Sequence changes in a nanobody against a Coprococcus tetraphosphatase

The target is bis(5'-nucleosyl)-tetraphosphatase (symmetrical) from Coprococcus.

Target sequence: MMEIQEIEEMLQQKQNPHRYRHTIGVRYTSICLAMRYGEDLTKSSYAGLLHDCAKHMSGEKLLEKCRSHHLPVSDVEAKNPFLLHGRVGAWLARHRYGVEDPEILSAIEWHTTGKPDMTLLEKIVFTADYIEPGRDQAPNLAWLRQLAFTDIDQAVCEILKQTLDYLRDQGGEIDPATEVTYSYYLQKCAEDAES

Starting nanobody, numbered sequentially rather than by an antibody scheme: QVQLQESGGGLVQAGGSLRLSCAASGRTFSDYDMGWYRQAPGKEREFVATIDRGGSTEYADSVKGRFTISRDNAKNTVYLQMNSLKPEDTAVYYCAADRGPRFGPYSPGFGGFYWGQGTQVTVSS

Co-folded model of the target and the binder:
Amino acid sequence: MMEIQEIEEMLQQKQNPHRYRHTIGVRYTSICLAMRYGEDLTKSSYAGLLHDCAKHMSGEKLLEKCRSHHLPVSDVEAKNPFLLHGRVGAWLARHRYGVEDPEILSAIEWHTTGKPDMTLLEKIVFTADYIEPGRDQAPNLAWLRQLAFTDIDQAVCEILKQTLDYLRDQGGEIDPATEVTYSYYLQKCAEDAES
Amino acid sequence: QVQLQESGGGLVQAGGSLRLSCAASGRTFSDYDMGWYRQAPGKEREFVATIDRGGSTEYADSVKGRFTISRDNAKNTVYLQMNSLKPEDTAVYYCAADRGPRFGPYSPGFGGFYWGQGTQVTVSS
């Protein structure tokens, strides 16, 4: 597995400075959430650092990578190939950066839509991507940042709600994975409140 | 969708100047952070300059003080003024458009990172 410093140097060369600052923001926010919730700091550092490692790729290039390496592509993803940056990012993390840990790879792959019953690491990276200090466009962000450090399941649910509200307002196609994830966390948070 | 077309490349003597242009077509050019990248033969593509939608600029250390990025949102165009050119500046120069990381983790509709076709710059000694 490549050392963190070497990964940082490679990403800094490939990403524009604004994108790179977001990447670093997600890395350290993931580490801080890991401290709060008892996750492995090294896993959180790698997953956060690499979550957007394929984001510089064009949609055409993302599709090409999926075809050449037999990665799945849904109909929605084929129409919106930028949705593939997580899946291609996990592939790059394994094959270019030497990440073998399936928890780290899964957190990279699913950081955009989430999935039902995420691991703690997956929830951490998903949440950090939305709340890192460089973010400024989400509604009620100050409250959401506090919620993230209080109850990560509720934060995941709220992020999914805000994401779906935004996407529906824009009128484009929504990846069904996002809706499936939201349904799961909506129910999980309701069940937790009843117990 | 955004389509990008670079122009203004060519052959120039060391110490000379060139001005690159990148015309953008498509919706909402003003919503994008714009940038220039370059790729020399046998090397990976590297960052050169960026200008965000508010006009803030950043440069690679190797070009600071010599290159200036600017944008004209009325003309949907981004520019790179390259002065005091050196042979090591020889590369294909690419324009790029990025909606930026602040537009949610899920970037529908206007999503993604777009590249131009590239324009060759050759600096002879």

All structures and binding effects described here are computed predictions, not measurements.

1. Does G111V, which replaces a CDR3 glycine that only grazes target Phe82, enhance binding to the target? Prediction: No, binding is expected to be unaltered. Val111 rests against target Lys55, but this added contact seems to bring little. The starting nanobody remains the parent sequence, the design on which each mutant is built and against which it is compared.

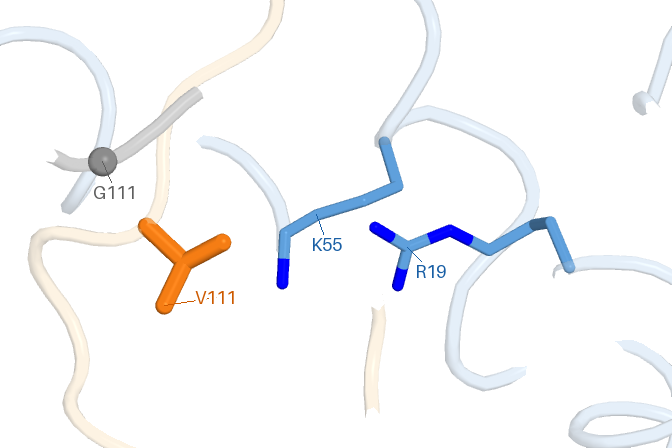
G111V with target Arg19 and Lys55, showing the old side chain in gray, the new one in orange and target residues in blue. Here and below, any dashes link polar atoms that lie close in one sampled model; some don't hold up in repeat predictions, and the text doesn't count them.

2. How does P105Q, at a CDR3 proline lying against target Tyr130, change affinity? Prediction: It probably leaves it unchanged. Gln105 hydrogen-bonds to target His22 and Asp52 and contacts His22 and Arg135. The new bonds may only repay the cost of stripping water from the amide and giving up the proline contact.

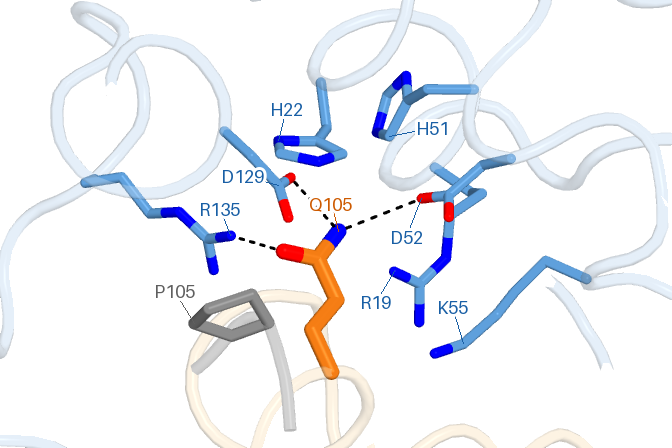
P105Q with target residues including His22, Asp52 and Arg135.

3. Can I order F110T, which removes a CDR3 ring that just brushes target Gln170, without worrying about losing binding? Prediction: Yes, binding should hold steady. Thr110 makes no lasting contact with the target, and the ring probably has little to contribute in this parent sequence.

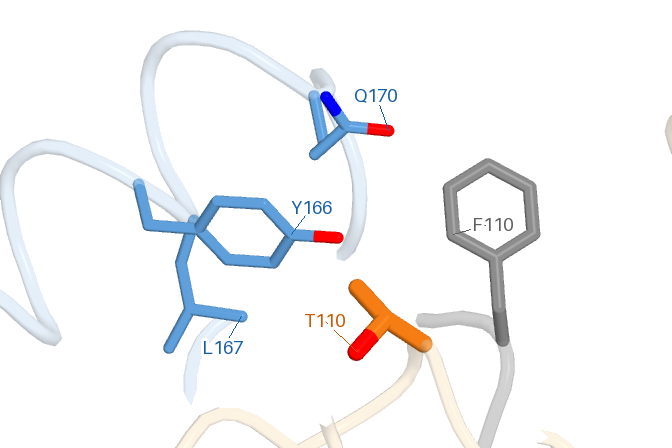
F110T with target Tyr166, Leu167 and Gln170, the old binder overlaid on the new pose.

4. What verdict describes the binding consequence of Y106G, which removes a CDR3 side chain packed against target Thr112, Thr163 and Leu167? Prediction: None. Gly106 retains only a glancing contact, with target Lys55. The contacts do not explain why so much packing can be spared.

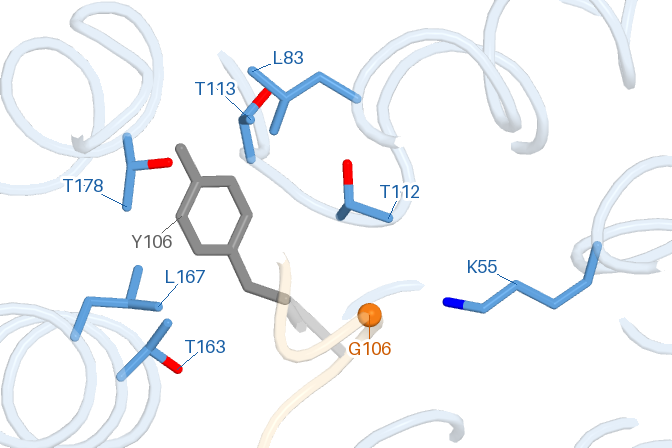
Y106G with target residues including Lys55, Thr112, Thr163 and Leu167.

5. In CDR3, Arg102 packs against and hydrogen-bonds to target His18, and forms a salt bridge with target Asp136. Does R102D enhance binding? Prediction: Yes, it enhances modelled binding, and this mutant becomes the parent sequence. Asp102 gives up those interactions and merely skims target Arg135 and Gln137, so the contacts do not account for the gain. One possibility is that a positive charge is unwelcome so near target Arg135.

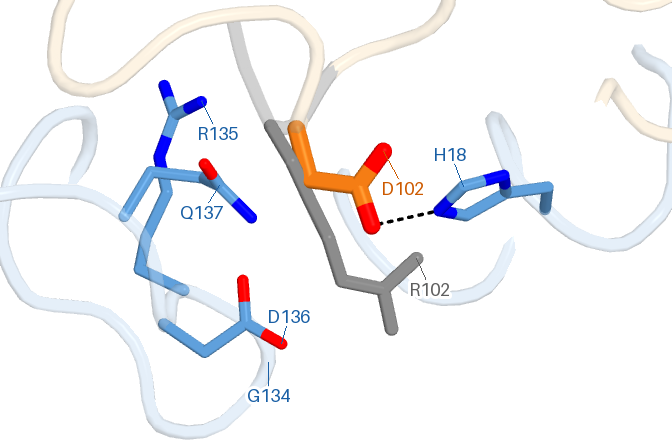
R102D with target His18, Gly134, Arg135, Asp136 and Gln137.

6. How does D33N, at a CDR1 aspartate hydrogen-bonded to target His18, change affinity? Prediction: It probably lowers it, and the change is not kept. Asn33 still touches His18, but the hydrogen bond is gone. The two side chains are similar in size, which suggests that the charged carboxylate is a better partner for the histidine than a neutral amide.

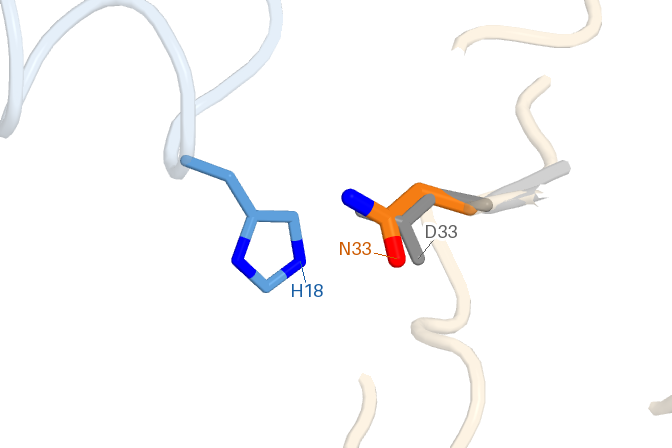
D33N with target His18.

7. Can I order F110A without losing binding, given that CDR3 Phe110 has no stable target contact in the current parent sequence? Prediction: Yes, binding should hold steady. Ala110 has none either, so trimming the ring to a methyl group presumably takes nothing from the interface.

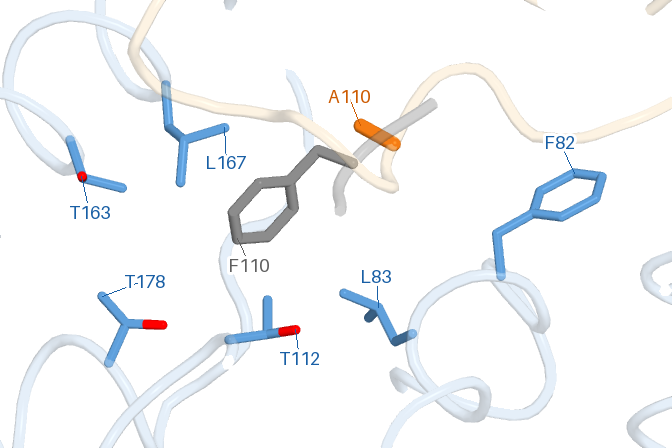
F110A with target residues including Phe82, Leu83 and Leu167.

8. What does F110N, a polar replacement for the same unengaged phenylalanine, do to binding? Prediction: Nothing. Asn110 only just reaches target Gln170. With threonine, alanine and asparagine all tolerated, this side chain appears to matter little in these parent sequences.

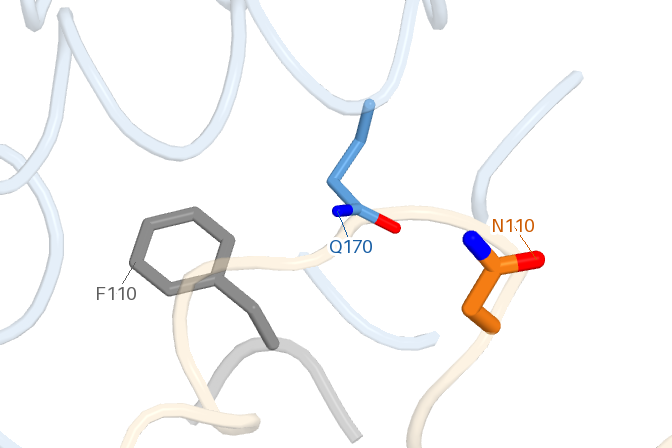
F110N with target Gln170, the old binder overlaid on the new pose.

9. Does Y106N enhance binding, now that this CDR3 tyrosine only brushes target Thr163 and Tyr166? Prediction: No, computed binding is unaltered. Asn106 makes faint contact with target Thr112 and Thr163. As with glycine at this position, the result suggests that the aromatic ring is dispensable.

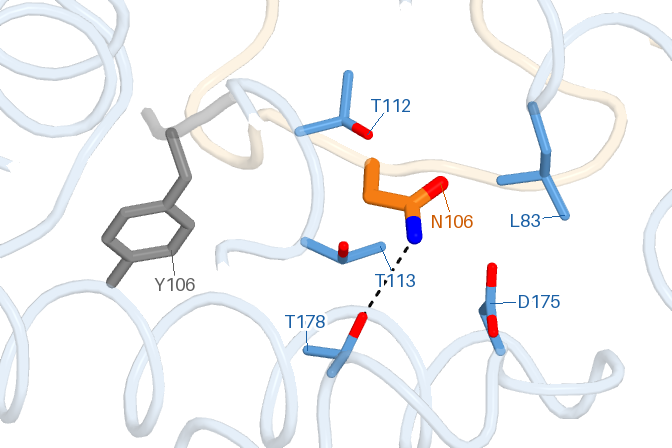
Y106N with target residues including Leu83, Thr112 and Thr113, the old binder overlaid on the new pose.

10. How does P105I change affinity, with CDR3 Pro105 now in only slight contact with target Tyr130? Prediction: It probably leaves it unchanged. Ile105 settles against target Tyr166 and Leu167, a reasonable hydrophobic match on a helix. Neither this packing nor the hydrogen bonds of glutamine bring a predicted advantage, perhaps because losing the rigid proline offsets both.

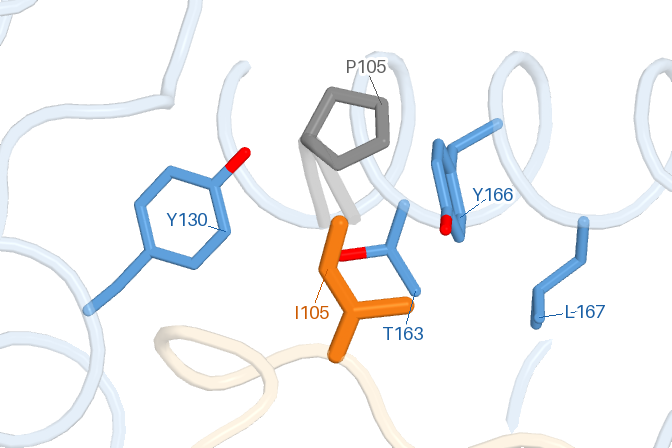
P105I with target Tyr130, Thr163, Tyr166 and Leu167, the old binder overlaid on the new pose.

11. Can I order F113I, which replaces a CDR3 ring resting on target His56, without worrying about losing binding? Prediction: Yes, binding should improve, and the change joins R102D in the parent sequence. Ile113 lies against the same histidine, so no new partner explains the gain. A smaller, beta-branched side chain may fit this target loop better or help hold the binder's backbone extended.

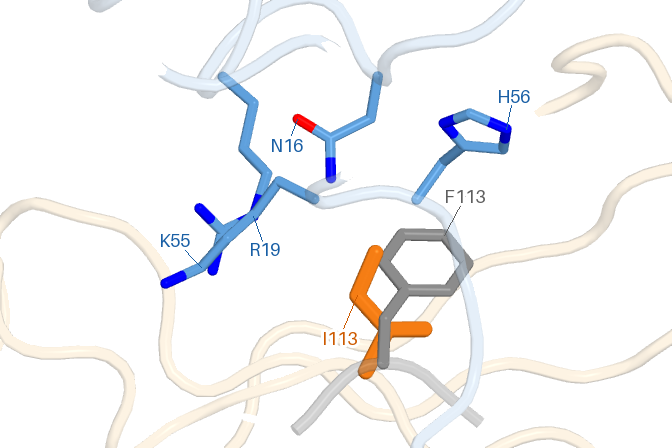
F113I with target Asn16, Arg19, Lys55 and His56.

12. The backbone of CDR3 Gly111 now hydrogen-bonds to target Arg19. What verdict describes the binding consequence of G111Y? Prediction: Improvement. This mutant becomes the parent sequence. The backbone of Tyr111 bonds to target Lys55 instead, and binder Gly109 gains a backbone-to-backbone hydrogen bond with target Leu83. The benefit probably comes from a reseated loop. Simply replacing glycine may not suffice, since valine, in an earlier parent sequence, touches Lys55 without forming these bonds.

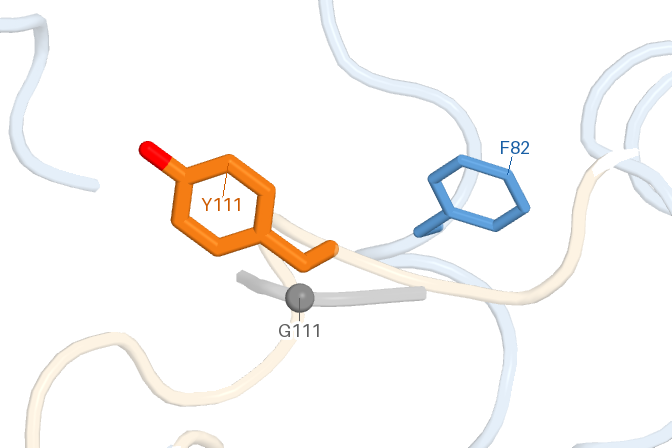
G111Y with target Phe82.

13. In CDR2, Glu58 leans on target Pro17 and forms a salt bridge with target Arg21. Does E58G enhance binding? Prediction: No, it is expected to reduce binding, so Glu58 stays. Gly58 has no lasting hold on the target. Although binder Pro105 picks up contact with target Pro139, this apparently cannot replace the charge pair and packing on the target helix.

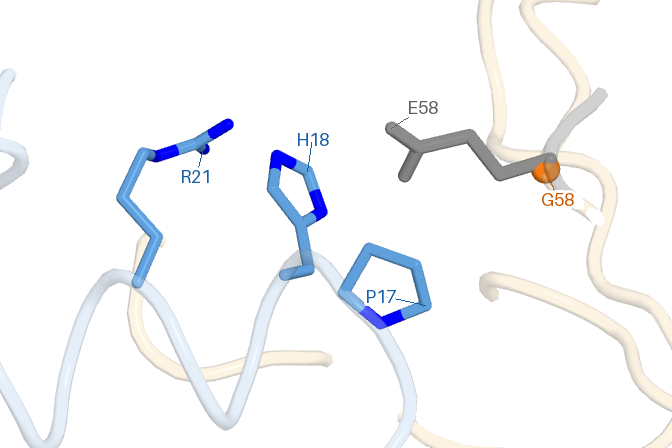
E58G with target Pro17, His18 and Arg21.

14. How does G112F, at a CDR3 glycine that grazes target Phe82, change affinity? Prediction: It probably lowers it, and the glycine is retained. Phe112 packs against Phe82, while binder Phe47, Thr50 and Gly104 gain contacts with target Gln15, Pro17 and Arg135, respectively. However, binder Gly109 loses its bond to target Leu83, and binder Phe110 leaves target Asn80 and Glu173, which it contacts in this parent sequence. The bulky ring likely pushes the loop out of a better arrangement.

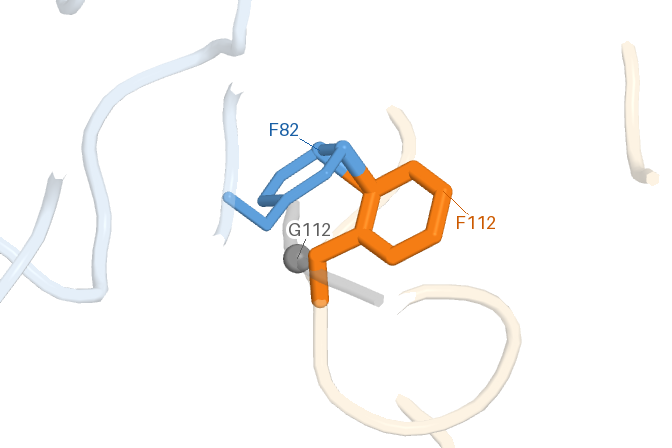
G112F with target Phe82.

15. Can I order Y114F, which takes the hydroxyl off a CDR3 tyrosine packed against target Phe82, without losing binding? Prediction: No, binding likely drops, and the parent sequence keeps Tyr114. Phe114 still meets Phe82. Binder Pro105 even gains contacts with target Arg135 and Pro139, as does binder Tyr111 with target Tyr166. The hydroxyl seems to matter, but the contacts do not show why.

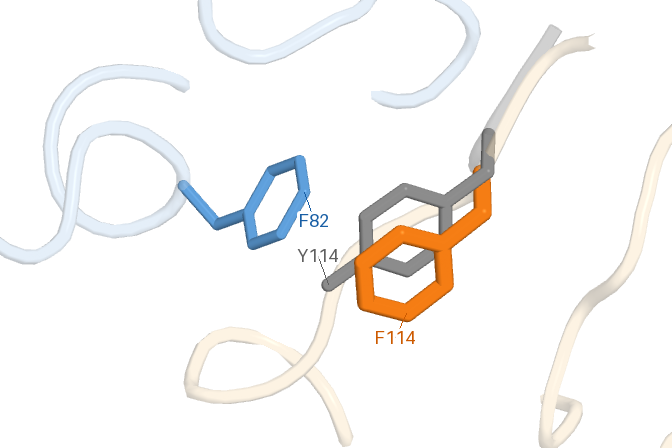
Y114F with target Phe82.

16. What is the binding consequence of Y111N, at the CDR3 tyrosine whose backbone bonds to target Lys55? Prediction: None. Asn111 preserves that bond, and binder Asp33 regains its hydrogen bond to target His18. This supports the idea that backbone placement counts for more than the ring at position 111. Tyr111 stays in the parent sequence.

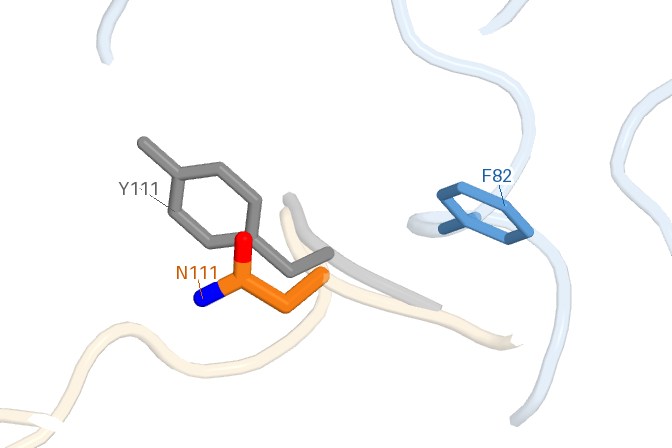
Y111N with target Phe82.

17. In CDR3, Pro101 nestles against target His18, Arg19 and His22, and its backbone hydrogen-bonds to target Arg135. Does P101F enhance binding? Prediction: No, modelled binding is about the same, and the proline stays. Phe101 keeps only the contacts with the two histidines, but binder Asp102 is no longer close to the like charge of target Asp136. Lost contacts and eased repulsion may roughly cancel.

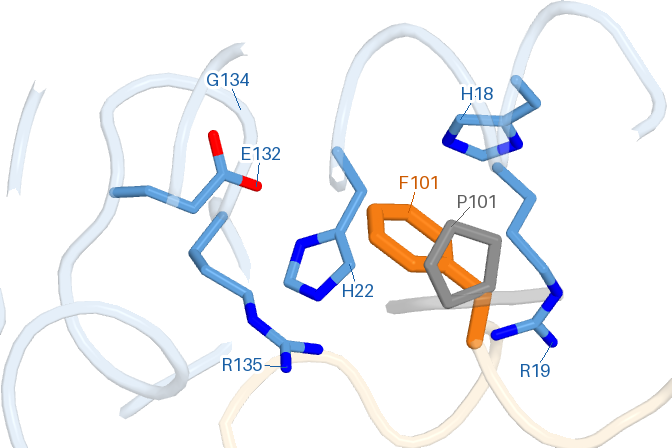
P101F with target residues including His18, Arg19, His22 and Arg135.

18. How does D102Y change affinity, given that CDR3 Asp102 touches target His18 and sits near the negative charge of target Asp136? Prediction: It probably raises it, and the change is kept. Tyr102 packs against target His22, Glu132, Gly134 and Arg135 and hydrogen-bonds to Glu132. A neutral ring with a polar tip plausibly suits this patch of mixed charge better than either arginine or aspartate, adding contact without repulsion.

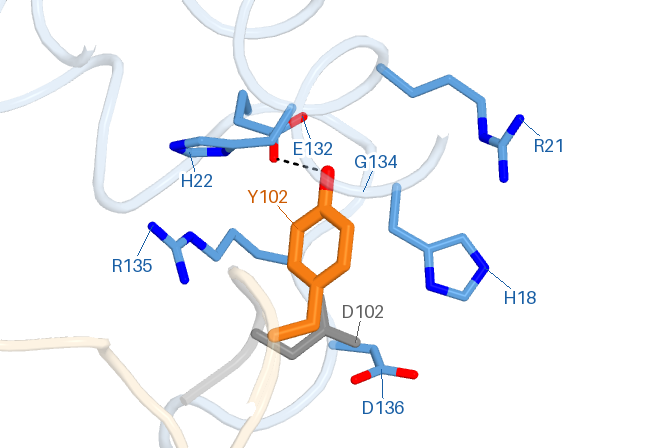
D102Y with target residues including His22, Glu132, Gly134, Arg135 and Asp136.

The best design in the series is this last mutant, which differs from the start by R102Y/G111Y/F113I. It is predicted to bind far better than the starting nanobody, and its interface is modelled with confidence.

Final sequence: QVQLQESGGGLVQAGGSLRLSCAASGRTFSDYDMGWYRQAPGKEREFVATIDRGGSTEYADSVKGRFTISRDNAKNTVYLQMNSLKPEDTAVYYCAADRGPYFGPYSPGFYGIYWGQGTQVTVSS

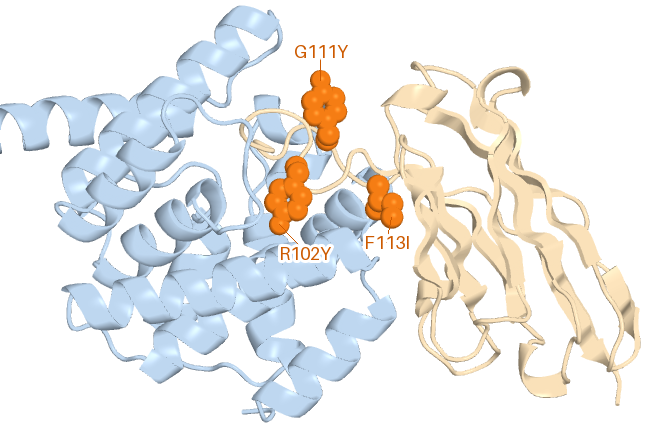
The whole final complex, with the target in pale blue, the binder in pale orange and the side chains changed by R102Y/G111Y/F113I as orange spheres.

What does this target want from a binder? Along the target helix from Pro17 to His22, the predictions favor acidic partners: binder Asp33 for His18 and binder Glu58 for Arg21. Binder Asp98 also pairs with target Arg19, and framework residues Glu44, Phe47 and Trp115 add contacts, although no mutant tests these four. At binder position 102, between that helix and the target loop bearing Glu132 and Arg135, tyrosine is preferred to either charged residue tried.

Around target Lys55, His56, Phe82 and Leu83, the predictions favor a CDR3 with isoleucine at 113, tyrosine at 114, glycine at 112 and a residue at 111 whose backbone bonds to Lys55, either tyrosine or asparagine. Binder positions 101, 105, 106 and 110 tolerate the changes tried, though Phe110 packs extensively in the final model and may be less forgiving there.

The predictions argue against neutralizing Asp33, removing the Glu58 side chain, placing a bulky ring at 112 or dropping the hydroxyl of Tyr114. They also caution against judging a change by added contacts alone, since several mutants gain contacts with no predicted benefit.